# Mutating a minibinder against a ThuA-like protein

The target was a ThuA-like domain-containing protein from Propionibacteriaceae, and the sequence used may be a single domain of it. Its binding site consisted mostly of loops, including a stretch rich in proline and aspartate.

Target sequence: MPSAIVVSGSGRWADPWHPFPETSERLRGAVAAAGVDVEVREDVEDALVGLPEVDLLVLNVGDPDGPDPDVPAEQLPERPTMPVVEAAVSSLHAHLDRGGALLAVHSSTTALGSFGGWSRAIGGHWVRGRTMHPEHSDCTIDVHTDAHPVTTGLSDIEVSDERYSWLHTEDDITVLGDHTHAGERHPMIWVREQGAGRVLYDGLGHDARSYDSPGHQQLLAQGIAWLLGTTG

Starting binder, 88 residues: GIYEIQIRLDDVFYNLRRLIAEGNEEAKELFEEWRFLMKQFIKASGGGSGYWYYPELGEPLTLEEIRERLEELEELVEEVMEEERRRR

Backbone model:
Amino acid sequence: MPSAIVVSGSGRWADPWHPFPETSERLRGAVAAAGVDVEVREDVEDALVGLPEVDLLVLNVGDPDGPDPDVPAEQLPERPTMPVVEAAVSSLHAHLDRGGALLAVHSSTTALGSFGGWSRAIGGHWVRGRTMHPEHSDCTIDVHTDAHPVTTGLSDIEVSDERYSWLHTEDDITVLGDHTHAGERHPMIWVREQGAGRVLYDGLGHDARSYDSPGHQQLLAQGIAWLLGTTG
Amino acid sequence: GIYEIQIRLDDVFYNLRRLIAEGNEEAKELFEEWRFLMKQFIKASGGGSGYWYYPELGEPLTLEEIRERLEELEELVEEVMEEERRRR
């Protein structure tokens, strides 16, 4: 039976905008429905630095260096240290290099700013001062239907969510879903491969409403199957 | 809109963090106002589960009220930064 860990934003890896416990439970449920032995880890740094050899890693975290009003002035120097950041990034790449799969969700692109190794693992990142999103809304994500096993028979996704715009994307991604904002196309769903390791970035997932979308549910089901090698 | 307020709150945060790291006592007091406004913004923006955040604050300030206080905070932060530049 394949194994998985959902790393769920908590403490300084949470943020004020995302209900990580609720969305992580929805992700856990989707992974479990694929026949995977899955647990949720809220000890984010320990989970990443000491990452066990699982088949699937799900990243559902916020930015530990971001503005957090729960951190009083006297605690501001207690950000993750550079050695911890470097170890977490090294673990992600080691996971992918040995054929492990990565599902990175929504706000996971904001974590660790634009630290290059994090961005290269996921395939992109939130660029402070450039990346944004329109107000949360009922919206449509344009799916590249049949362009990849993840999108086989998958129509455009109707969803209640945020449309991330102007994300930085790495050169080795294949875009599977995007949207139009301000006259430009903006990737929000993509895959990449690192050796035998497979990566899916799912830019949807702001809160539980996103996971009520049948199209989003289908994307996750097909995405998880592809990530685990049970479809082509 | 909401995006504009978010960017401005972030900018204030980073300026105050730098000033606090430099030992500025006024910045520590201004940081508490930033914390309050950020909490209010989280509740008022309604980001899905926004109502659930900080229940002790009760009914949130409106976005316009937040914007007004943010403008005042930005002015105070700029004054502190100007004073620090003159001392340097």

The binder met the site mainly through its first two helices, which lay against the target between Gly66 and Arg79. All structures and outcomes were computed, not measured, with each effect judged by comparing predicted interfaces. Every round mutated the best design so far, called the reference, and only gains were carried forward.

## Round 1: R35W

Arg35, on the binder's second helix, hydrogen-bonded to the backbone of target Pro69 and lay against Pro69 and Pro72. Tryptophan brought a large predicted loss, and the variant could not be placed reliably. A rigid ring probably could not reproduce arginine's flexible reach to the backbone.

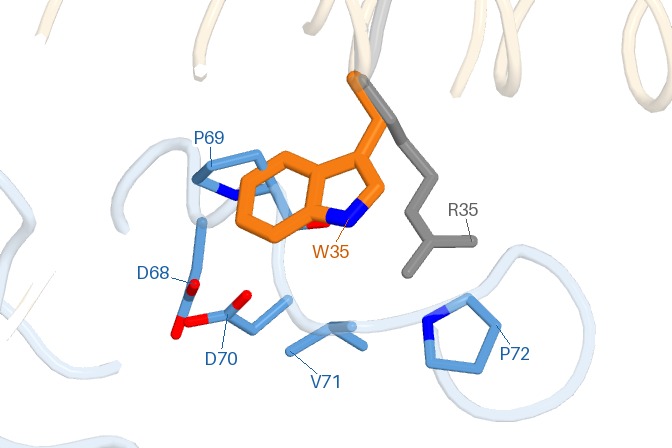
R35W overlaid on the reference pose near target Pro69 and Pro72, with the old side chain gray, the new one orange and target residues blue. Dashes in these pictures mark polar contacts in a single prediction; the text counts only contacts that most of the models share.

## Round 2: R17N+K28R

On the binder's first helix, Arg17 touched target Leu76 and the like-charged Arg79, while Lys28 on the second grazed target Ala73. The prediction was essentially unchanged. In a shifted pose, Asn17 only brushed Leu76, Arg28 rested on Ala73, and binder Met38 reached target Trp17. Relief of repulsion may have been offset by lost packing.

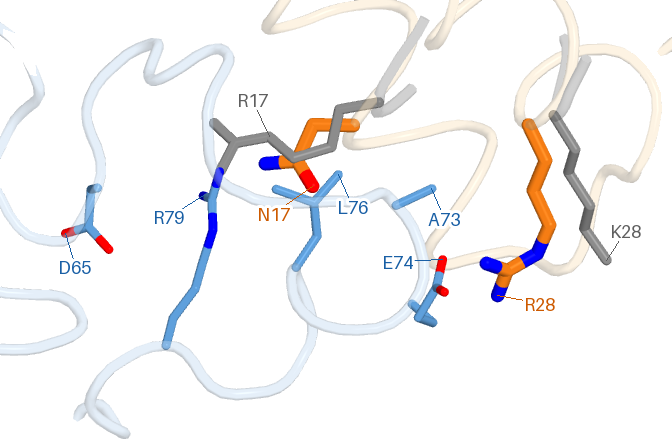
R17N+K28R with target Ala73, Leu76 and Arg79.

## Round 3: F13L+R35W

Binder Phe13, on the first helix, covered target Gly66, Pro67 and Leu76, and Arg35 held the target's Pro69 backbone. The pair gave a large predicted loss and no dependable pose. R35W had done likewise alone, so leucine's effect remained unknown.

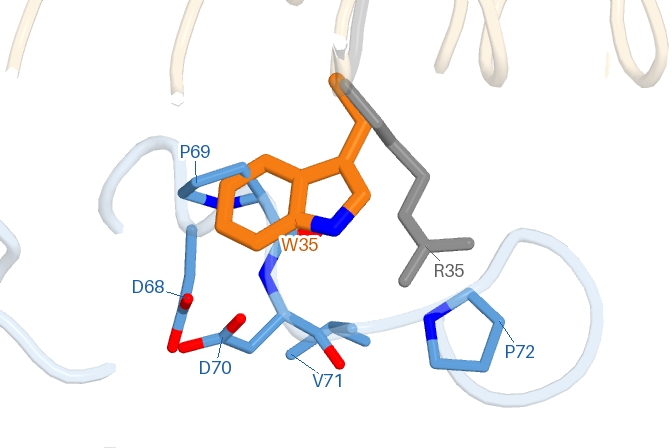
R35W overlaid on the reference pose beside target Asp68 through Pro72.

## Round 4: F31I+R35E

Phe31, on the binder's second helix, sat against target Pro72, Ala73 and Leu76, one turn from Arg35 and its bond to target Pro69. A large predicted loss followed, leaving the placement uncertain. Isoleucine may have covered less surface, and target Asp68 and Asp70 may have repelled glutamate, but the effects were not separated.

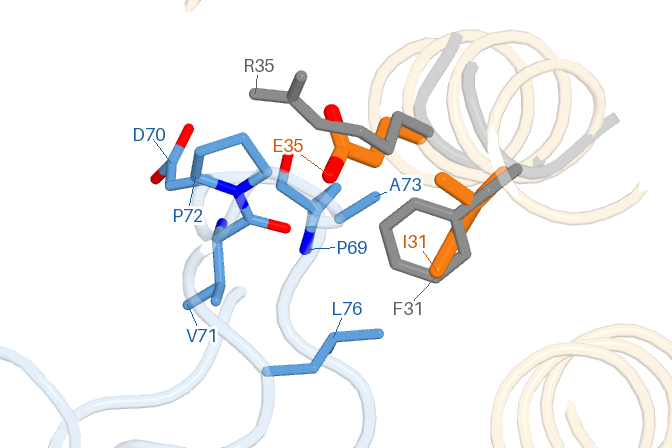
F31I+R35E overlaid on the reference pose near target Pro69, Pro72 and Leu76.

## Round 5: M38A+K39L

Met38 and Lys39, further along the binder's second helix, both leaned on target Pro69. Replacing them caused a large predicted loss, with no trustworthy pose. Long, flexible side chains may have enclosed the proline better than shorter ones could.

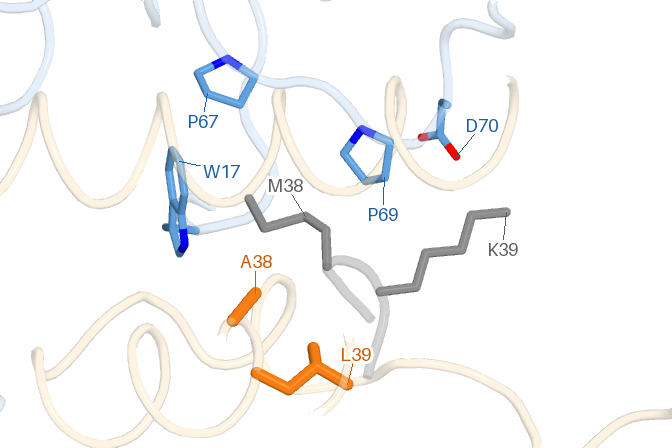
M38A+K39L overlaid on the reference pose near target Trp17, Pro69 and Asp70.

## Round 6: Y3L

Tyr3, early in the binder's first helix, touched target Met132. Leucine made no appreciable predicted difference. The pose shifted and Leu3 found no lasting partner, suggesting that the original contact contributed little.

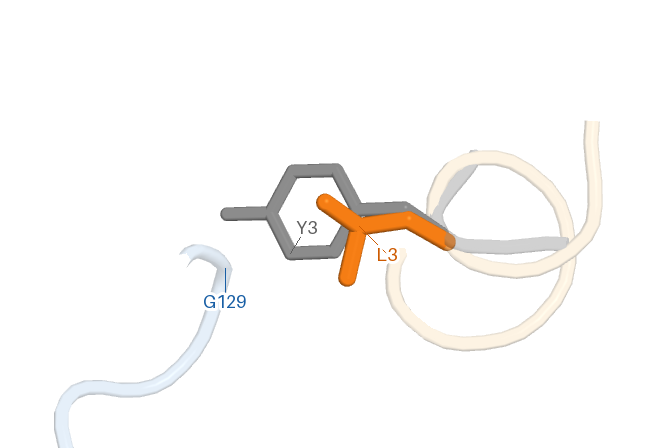
Y3L near target Gly129, with the old binder overlaid on the new pose.

## Round 7: D10Y+F13G

First-helix residues Asp10 and Phe13 both met target Pro67, with Phe13 also touching Gly66 and Leu76. The result was a predicted loss, and the pose became uncertain. Glycine removes the ring and tends to destabilize helices, although the bulkier Tyr10 could also have contributed.

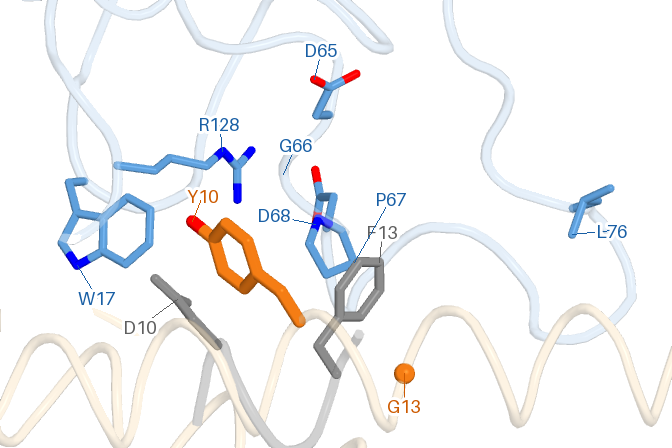
D10Y+F13G with target Gly66, Pro67 and Leu76.

## Round 8: F13Y+R17D

Binder Phe13 lay over target Gly66, Pro67 and Leu76, while binder Arg17 faced Leu76 and the positive Arg79. This pair produced a predicted gain and became the reference.

Tyr13 kept the ring's contacts and added hydrogen bonds to the target backbone at Asp65 and Gly66. Asp17 formed a salt bridge with Arg79. The pose also shifted, bringing binder loop residues Tyr51 and Trp52 against target Pro19 and Pro16, respectively. Both the added hydroxyl and the charge reversal plausibly helped, but neither was tested alone.

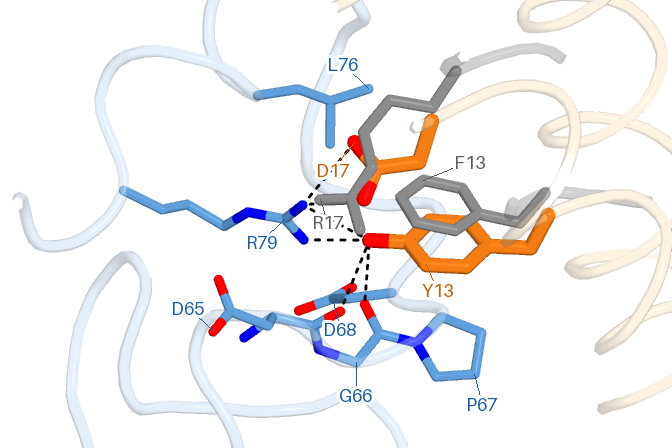
F13Y+R17D with target Asp65, Gly66, Pro67 and Arg79.

## Round 9: Y14Q

Tyr14, on the binder's first helix, rested against target Arg128. Glutamine led to a predicted loss, despite hydrogen-bonding to target Arg79 and the Asp65 backbone. Elsewhere, contacts appeared with target Arg12 and Val71, but binder Tyr13 let go of Asp65 and Leu76, and binder Ile42 left Pro69. The new bonds apparently did not repay that disruption.

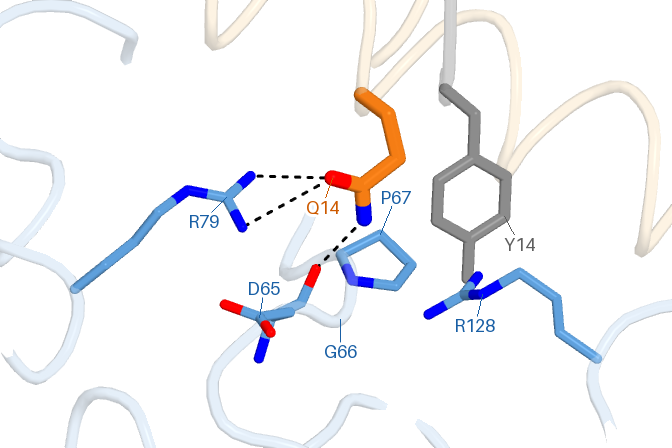
Y14Q with target Asp65, Arg79 and Arg128.

## Round 10: I2V+K39A

Ile2, on the binder's first helix, only skimmed target Glu135, whereas binder Lys39 lay on Pro69. The predicted loss was large, and no reliable pose emerged. Shortening Lys39 seemed the likelier cause, in keeping with round 5, though neither round isolated it.

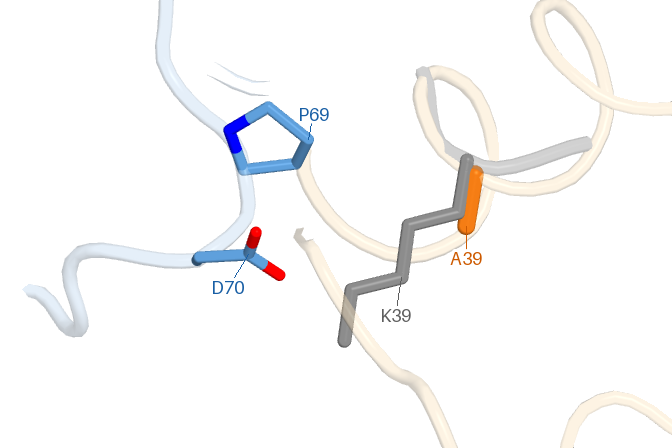
K39A overlaid on the reference pose beside target Pro69 and Asp70.

## Round 11: I7M+R18D

Neither Ile7 nor Arg18, both on the binder's first helix, touched the target consistently. Mutating them yielded a predicted gain, and both changes were kept. The new residues also lacked stable partners, although binder Asp10 regained contact with target Pro67. The contacts did not readily explain this result.

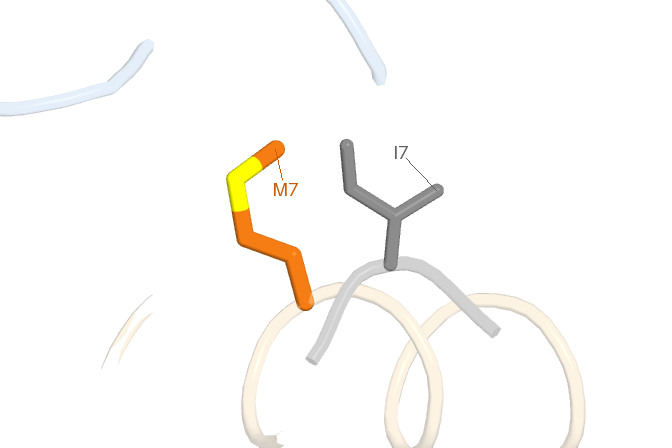
I7M, with no target residue near enough to draw.

## Round 12: Y14R+D17E

In the new reference, binder Tyr14 touched target Pro67 and Arg128, while Asp17 was modelled only brushing target Leu76. The variant showed a predicted loss. Glu17 formed salt bridges with target Arg12 and Arg79, and others appeared nearby, but Arg14 sat close to target Arg79 and Arg128, and binder Tyr13 lost its bonds to the target backbone. Repulsion and those missing bonds may have outweighed the added attraction.

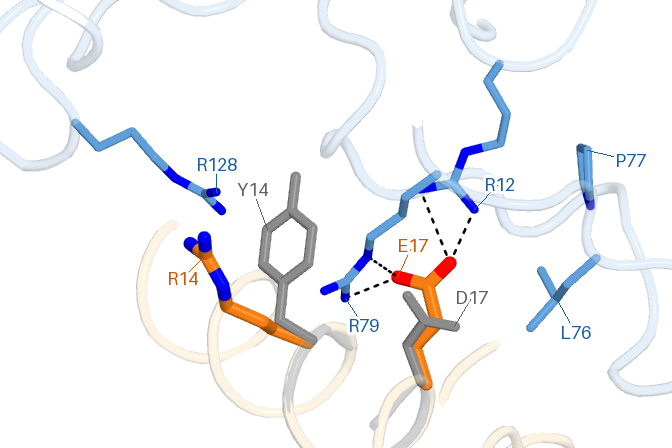
Y14R+D17E near target Arg12, Arg79 and Arg128, with the old binder overlaid on the new pose.

## Round 13: D10K+Y51S

Binder Asp10 touched target Pro67, and loop residue Tyr51 had no persistent contact in this reference. The outcome was a large predicted loss, without a credible pose. Lysine may have been repelled by target Arg128, or serine may have altered the loop.

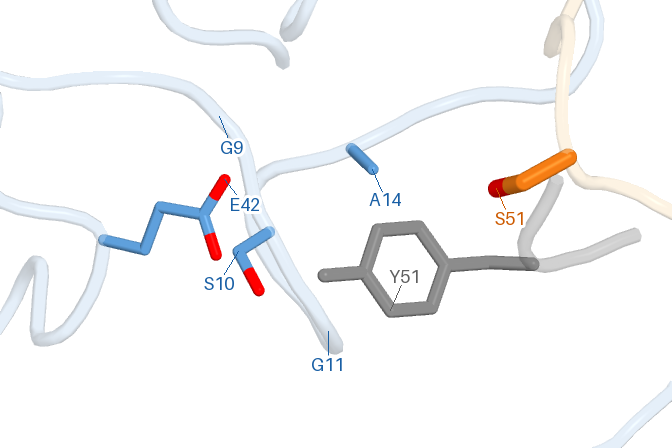
Y51S overlaid on the reference pose near target Gly11 and Ala14.

## Round 14: Y51R

Binder Tyr51, lacking a regular target partner, was next mutated alone. Arginine delivered a predicted gain and entered the reference. It hydrogen-bonded to the backbone of target Gly11 and formed salt bridges with Asp68 and Asp70.

Nearby, binder Ser49 met target Pro19 and binder Trp52 hydrogen-bonded to Asp68, while binder Lys28 left Ala73 and Lys39 lost a salt bridge to Asp70. A long, positive side chain probably helped anchor the loop to this acidic patch.

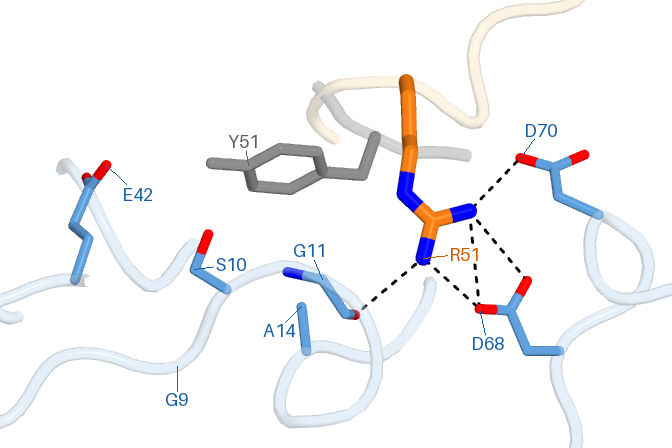
Y51R with target Gly11, Asp68 and Asp70.

## Round 15: F31M

Binder Phe31 still covered target Pro72, Ala73 and Leu76. With methionine came a large predicted loss. Met31 made no sustained contact, binder Tyr13 lost its hold on Asp65 and Leu76, and binder Ser49 lost a backbone bond to target Pro16. The broad, rigid ring probably steadied the wider interface.

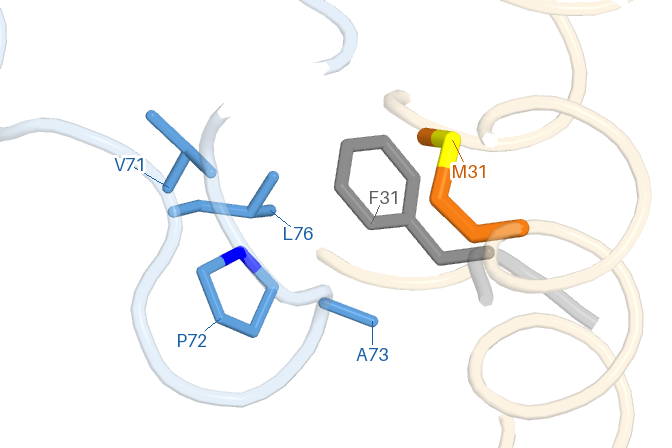
F31M with target Pro72, Ala73 and Leu76.

## The final design and what the target wants

The best design came from round 14 and carried I7M+F13Y+R17D+R18D+Y51R. It showed a large predicted gain over the start, with a confidently modelled interface.

Final sequence: GIYEIQMRLDDVYYNLDDLIAEGNEEAKELFEEWRFLMKQFIKASGGGSGRWYYPELGEPLTLEEIRERLEELEELVEEVMEEERRRR

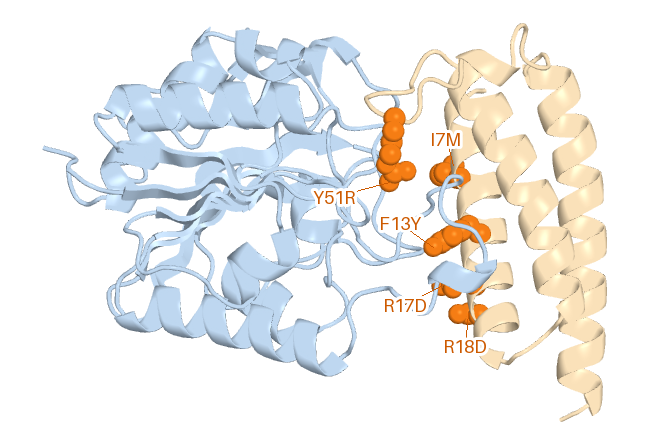
The final complex, with the target pale blue, the binder pale orange and side chains that differ from the start as orange spheres.

The predictions favored surrounding the target's Pro67, Pro69 and Pro72 with rings and long side chains. On the binder, that meant phenylalanine at 31, tyrosines at 13 and 14, and arginine at 35, with Tyr13 and Arg35 also bonding to the target backbone. Met38 and Lys39 appeared useful but were changed only in paired mutations, and Trp34 and Ile42 joined this packing without being tested.

Around that core, the predictions favored complementary charges: arginine at binder position 51 for target Asp68 and Asp70 and, less certainly, aspartate at 17 for target Arg79. They disfavored removing the ring at 14 or 31 and putting tryptophan at 35. Paired mutations also cautioned against positive charge at 10 or 14, negative charge at 35, and shorter side chains at 13, 38 or 39.